User: The target is the copper metallochaperone of Orrella dioscoreae, a bacterial analog of Cox17: MILRSIAAGLLGLALSTSALAADIAIDAPWVRASAPGQKNGAGYLAVTNTGQAPDRLLGISSAAAGRVELHTVVNEKGVASMRPVEAVDLAPGATVTMSPGGYHIMFLKLAEPFKQGATVAATLRFECAGEVPVNFEVKPATYTGTPAGNDAGKDAGHAGHGAHKH

The starting nanobody, numbered sequentially, is: EVQLVESGGGLVQPGGSLTLSCAASGFTFDYFDMAWYRQAPGKKRELVAYILSDGDTEYMKSVKGRFTISRDNAKNSVYLQMNSLRAEDTAVYYCAAEILIDARLYWGQGTLVTVSS

This is the structural model for those sequences.
Amino acid sequence: MILRSIAAGLLGLALSTSALAADIAIDAPWVRASAPGQKNGAGYLAVTNTGQAPDRLLGISSAAAGRVELHTVVNEKGVASMRPVEAVDLAPGATVTMSPGGYHIMFLKLAEPFKQGATVAATLRFECAGEVPVNFEVKPATYTGTPAGNDAGKDAGHAGHGAHKH
Amino acid sequence: EVQLVESGGGLVQPGGSLTLSCAASGFTFDYFDMAWYRQAPGKKRELVAYILSDGDTEYMKSVKGRFTISRDNAKNSVYLQMNSLRAEDTAVYYCAAEILIDARLYWGQGTLVTVSS
Repeated sequence: MILRSIAAGLLGLALSTSALAADIAIDAPWVRASAPGQKNGAGYLAVTNTGQAPDRLLGISSAAAGRVELHTVVNEKGVASMRPVEAVDLAPGATVTMSPGGYHIMFLKLAEPFKQGATVAATLRFECAGEVPVNFEVKPATYTGTPAGNDAGKDAGHAGHGAHKH
Repeated sequence: EVQLVESGGGLVQPGGSLTLSCAASGFTFDYFDMAWYRQAPGKKRELVAYILSDGDTEYMKSVKGRFTISRDNAKNSVYLQMNSLRAEDTAVYYCAAEILIDARLYWGQGTLVTVSS
């Protein structure tokens, strides 16, 4: 009768340091609330490569849409055109800010309209950092992005101006 | 600048027909979803018909079979052919564009359709 001693010392190996492999910071993820019958949505965020090596945003997925694509806008003689992009390059330390009129995320064939006050879960896929979860805030249908809103553009005055800057 | 200009509204008898037109400018028309909405007096604005950039269409239930949305990309225009008109179709009709750059609807000024004997 044979009995094989099996060494089973593996559990300690799978330390989940992997869960924190992302050198990516996401800021201000938002989408606009959908109108009745609207079939698509657009999402925006700022992404920063906080690591020391180049990275690329390759794509995004979400259960909220049948397909999610990266797009950019080009202007040719005053006419805006959208173009799909395969990737967004992120040099070390770089921030790419998505905005109306620039890079954006298209949620095509929405499973349901985006409702103000909800969130939309998605996963960004990076070449080096891997998958990064994000939750988009659903903003009012009229939202256009953050106008810093201060004429207070006298931000020159952030240091000594209106009382609101602190 | 996005501009949408509707035309073709008017007074028509029940059972009659009208064609609404919307001329669009300020964006590449082929990349945007277009729609017609309507608002009757005292009612909320409602979707009538939707046409995707790839040409797929959807209609509200009460207009299926009577209305046809279409687009002519060479003329930067979207149309609503309305047949078998009824009194309940009386409304201001608005052209709308879902401009995918910012995923919101832009509206024209509207054109009034009155169905009355």

Advisor: Every structure and binding outcome here comes from prediction, not measurement.

User: What does E98G+A103P do in the binder's CDR3?

Advisor: It is predicted to impair binding, so the start remains the working design. An acid goes and backbone flexibility changes, but neither design has a reliable pose to explain the result.

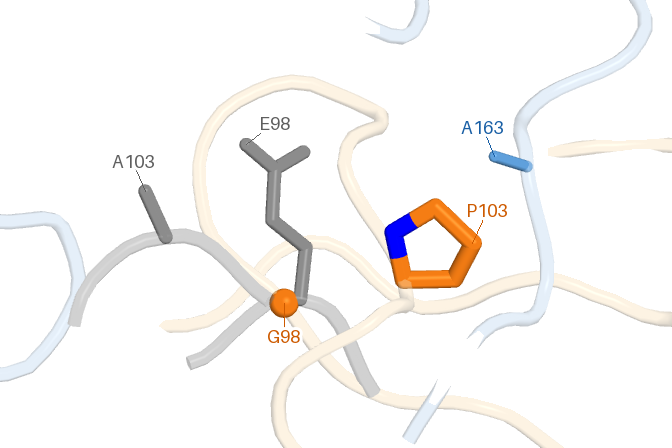
E98G+A103P, with the old binder overlaid on the new pose, old side chains in gray, new in orange and target A163 in blue. These views use one predicted model apiece and draw its polar contacts as dashes; some don't hold up in repeat predictions, and the text doesn't count them.

User: And E98D+I101A, in the same loop?

Advisor: Predicted binding is about the same, and the start is kept. Both side chains shorten, with the binder's placement still uncertain.

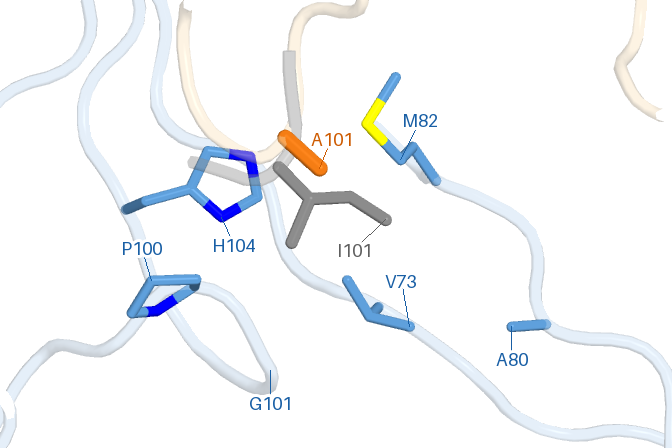
I101A with target V73, M82, P100 and H104.

User: What about Y31S+I101A, which also involves CDR1?

Advisor: This candidate is predicted to be harmless but no gain, and is not adopted. Trimming these two bulky residues yields no trustworthy contacts to interpret.

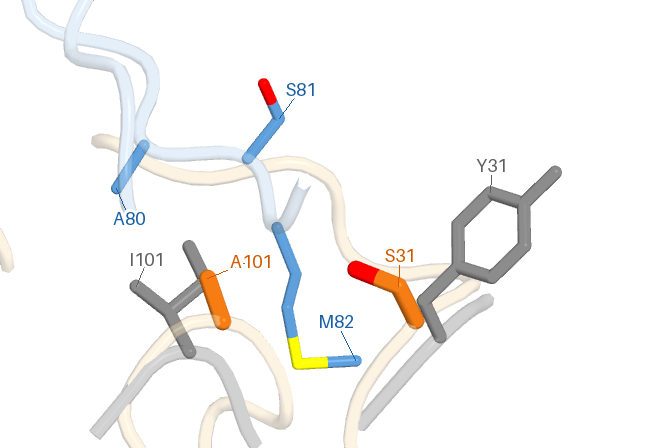
Y31S+I101A with target A80, S81 and M82, the old binder overlaid on the new pose.

User: How does G26S+F27L+E98D fare?

Advisor: Predicted binding is stronger, and this becomes the working design. A credible pose emerges: in CDR1, L27 rests against target V79, a hydrophobic match, while S26 has no steady partner. In CDR3, D98 hydrogen-bonds to target Q38. E98D brings no gain alongside I101A, so the CDR1 replacements may matter, but none is isolated.

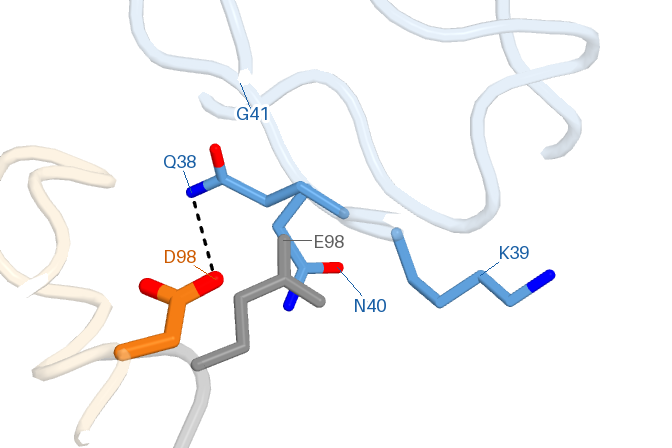
E98D with target Q38, K39, N40 and G41.

User: What happens with Y50N+E58Q+D98H?

Advisor: Predicted binding is much weaker, and the candidate is dropped. In the working design's CDR2, Y50 lies against target K39 and E58 forms a salt bridge with it, while D98 bonds to target Q38. Removing the tyrosine and both acids probably undermines the hold on this loop, and no dependable pose remains.

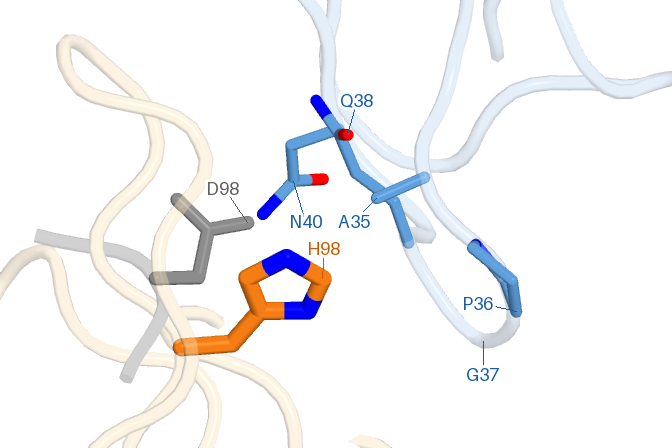
D98H with target P36, G37, Q38 and N40.

User: And L52E+I101A+A103G, across CDR2 and CDR3?

Advisor: It is predicted to improve binding and is carried forward. L52 has no steady contact, whereas E52 forms a salt bridge with target K109. I101 touches target A80 and bonds through its backbone to H104; the smaller A101 nestles against target M82 and H104, its backbone bonding to Y44. G103 keeps only glancing contacts, giving up alanine's backbone bond to target Q38 and packing against G41 and A42.

The pose shifts too, bringing binder T28, F29 and D30 against target A80. The charge pair and a slimmer CDR3 may both contribute.

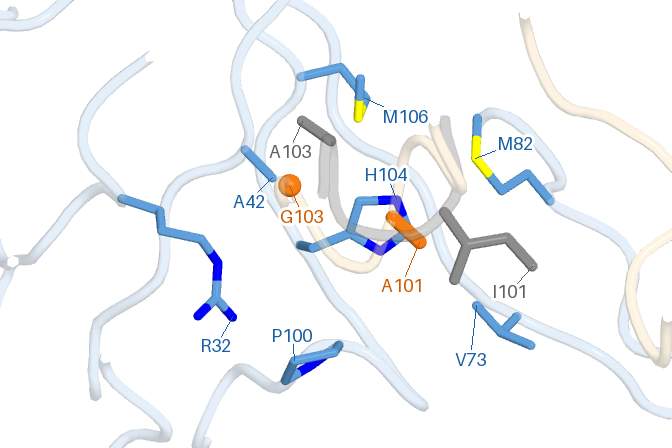
I101A+A103G with target R32, A42, M82 and H104.

User: What does T28W+D33S+G103W do?

Advisor: It is predicted to be very harmful, so the working design stands. Beforehand, T28 in CDR1 shares a backbone hydrogen bond with target A80, D33 grazes target N40, and G103 brushes target R32, Q38, A42 and Y44. Afterward, the binder cannot be placed reliably. Tryptophan may overcrowd position 103, though the other replacements could share the blame.

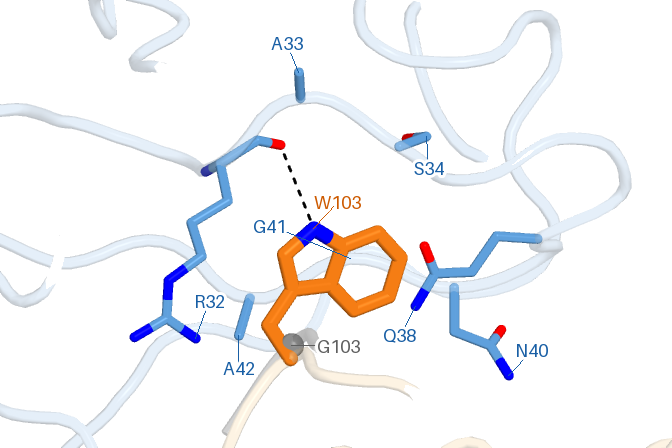
G103W with target R32, Q38, G41 and A42.

User: How about A101Y+G103V?

Advisor: Predicted binding is far weaker, and neither replacement stays. The defined pose disappears, including A101's fit against target M82 and H104. This stretch of CDR3 plausibly lies too close to the target to take both an aromatic ring and a branched side chain.

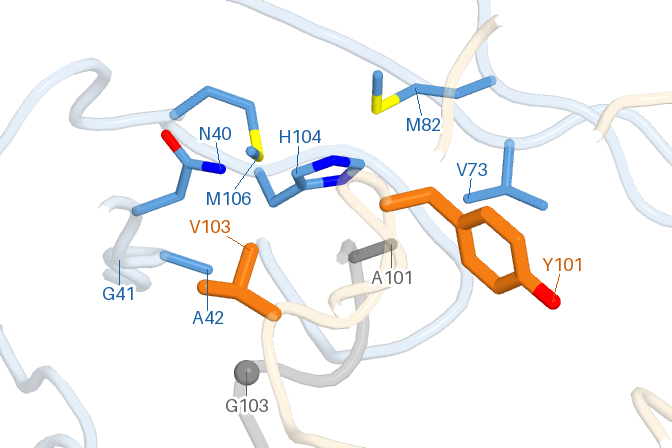
A101Y+G103V with target A42, M82, H104 and M106.

User: And T28V+L100S, in CDR1 and CDR3?

Advisor: The pair is predicted to be helpful and joins the working design. V28 only skims target S81, without T28's backbone bond to target A80. S100 trades leucine's packing against target M82 for light contact with A42, M82 and M106.

As the pose shifts, binder F29 and D30 lose their hold on target A80 and S81, but L27 meets target V79, and Y31 both packs against and hydrogen-bonds to target H71. The benefit may come from this repositioning, since the replaced residues themselves touch less.

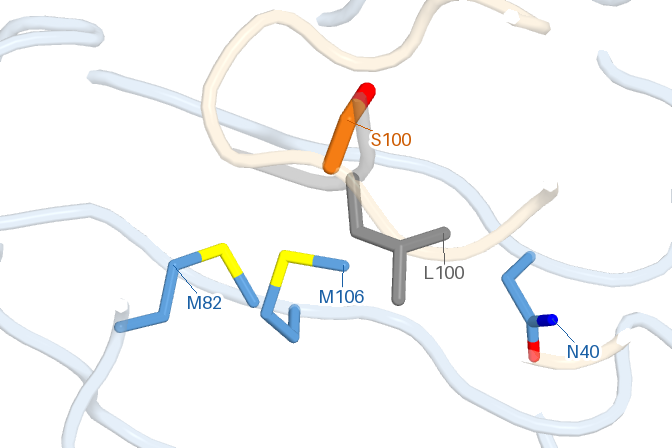
L100S with target N40, M82 and M106.

User: What comes of I99D+S100L+R104K, all in CDR3?

Advisor: It is predicted to impair binding greatly and is set aside. I99 sits against target N40 and L108, whereas D99 finds no steady partner, perhaps because a charge suits that partly hydrophobic spot poorly. R104 lies along target R32 despite their like charges and bonds to target A141's backbone; K104 merely grazes R32. L100 gains packing against target N40, M82 and M106, but the binder moves and CDR1 releases target V79 and H71.

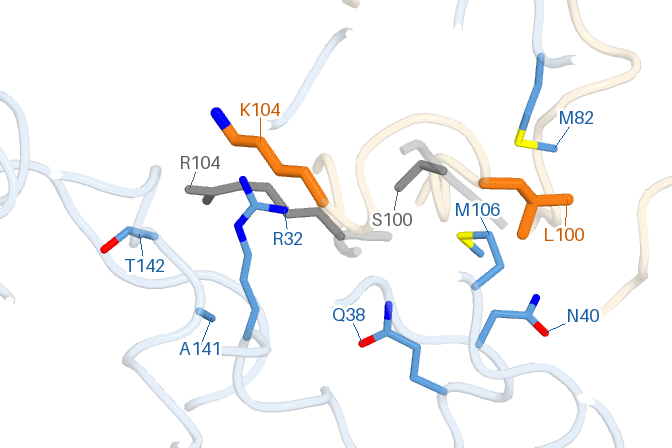
S100L+R104K with target R32, N40, M82 and A141.

User: What about D33H+E58D+D98W?

Advisor: Much weaker binding is predicted, so nothing is kept. In the working design, D33 hydrogen-bonds to target N40, E58 pairs with target K39, and D98 bonds to target Q38, N40 and the backbone of K39 and N40. The candidate has no convincing pose. Tryptophan cannot reproduce a small carboxylate's network, a likely cause, though not an isolated one.

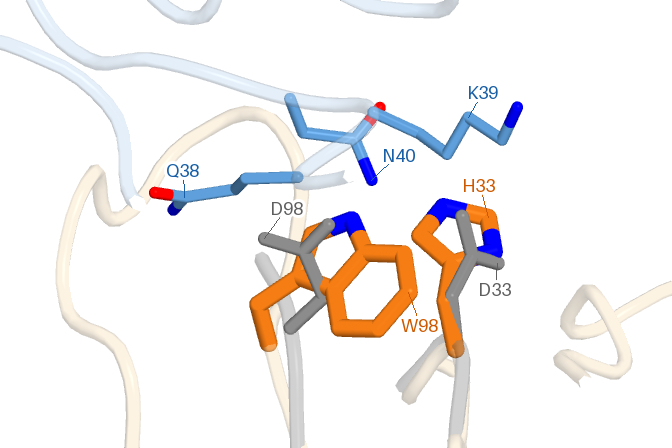
D33H+D98W with target Q38, K39 and N40, the candidate overlaid on the earlier design's pose.

User: How does D102E+L105I do in CDR3?

Advisor: It is predicted to be very harmful, leaving the working design unchanged. E102 keeps aspartate's backbone bond to target R32 and adds one to Y44, but loses contact with P100. I105 touches target A35 and Q38 just as leucine does. These local changes explain little. The shifted pose may matter more: CDR1 leaves target V79 and H71 and returns to A80 and S81.

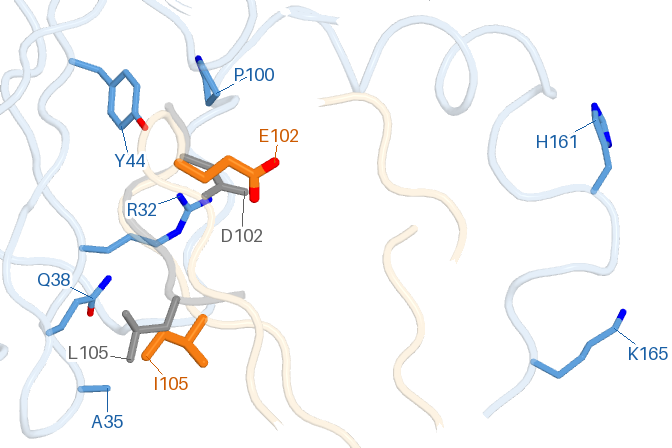
D102E+L105I with target R32, A35, Q38, Y44 and P100.

User: And Y31S+I99D+G103L?

Advisor: Predicted binding is far weaker, and the candidate, which has no reliable pose, is discarded. It removes Y31's ring from target H71 and M82, and I99's hydrocarbon from target N40 and L108. It also adds bulk at G103, whose backbone bonds to target Q38. Any of these could contribute.

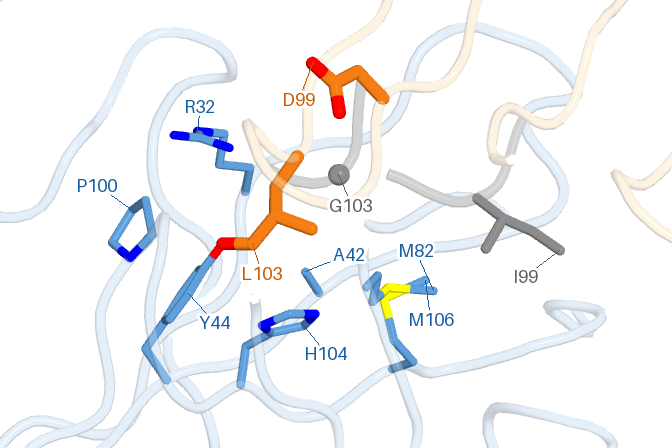
I99D+G103L with target R32, A42, Y44 and M106.

User: What is the effect of E58D+S100P?

Advisor: This pair is predicted to impair binding severely and is not retained. D58 preserves the salt bridge with target K39, P100 packs against target N40 and M106 where serine makes only light contacts, and D102 gains a salt bridge with target R32. Yet the pose moves, parting L27 from target V79 and Y31 from target H71, which may outweigh those gains.

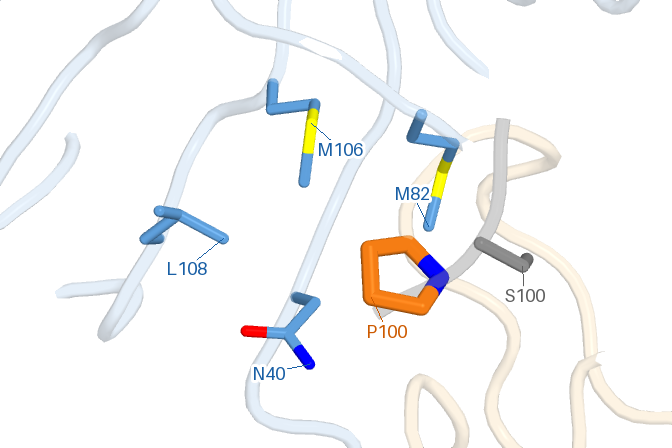
S100P with target N40, M82, M106 and L108.

User: And I99N+S100L+A101I?

Advisor: Predicted binding is weaker, so the working design holds. N99 loses isoleucine's packing against target N40 and L108, while L100 settles against target N40 and M82. I101 keeps target M82 and reaches V73 and A80, but forfeits alanine's contacts with Y44, P100 and H104. Again CDR1 slips off target V79 and H71, suggesting that the shape of CDR3 influences where CDR1 lands.

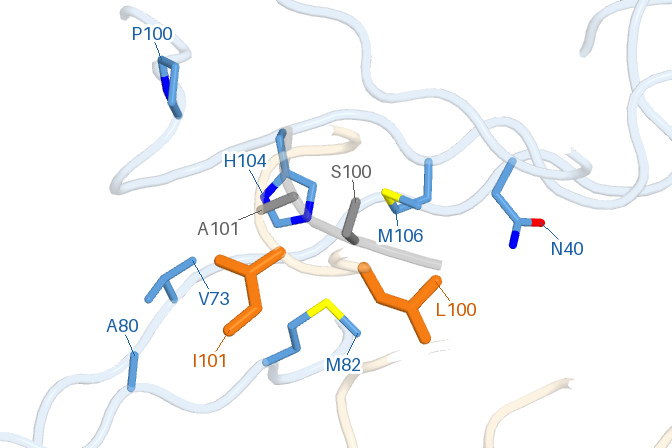
S100L+A101I with target N40, V73, A80 and M82.

User: Which design is best overall?

Advisor: The one carrying G26S+F27L+T28V+L52E+E98D+L100S+I101A+A103G. Its predicted binding is much stronger than the start's, with moderate confidence in the modelled interface. Its sequence is: EVQLVESGGGLVQPGGSLTLSCAASSLVFDYFDMAWYRQAPGKKRELVAYIESDGDTEYMKSVKGRFTISRDNAKNSVYLQMNSLRAEDTAVYYCAADISADGRLYWGQGTLVTVSS

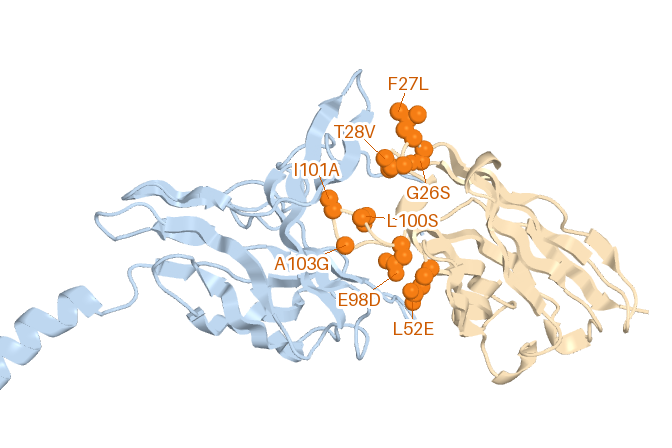
The final complex, with the target pale blue, the binder pale orange and side chains that differ from the start as orange spheres.

User: What does this target want from a binder?

Advisor: The predictions favor acids facing the target's polar and basic residues: D98 and D33 at its Q38 to N40 stretch, E58 at its K39 and E52 at its K109. Binder Y50 also holds target K39 and N40, while framework Y37 and L47 meet target P36 and G37.

In CDR3, they favor hydrophobic I99 and L105 flanking small residues at 100, 101 and 103, with the backbone of 101 to 103 bonding to target Y44, R32 and Q38, and R104 reaching target A141. In CDR1, they favor aliphatic L27 against target V79 and aromatic Y31 against target H71.

Because the replacements come in groups, these individual preferences are inferences. The predictions disfavor combinations that put a polar residue at 99, add bulk at 101 or 103, or remove the acid at 98, and even conservative ones that draw CDR1 away from target V79 and H71.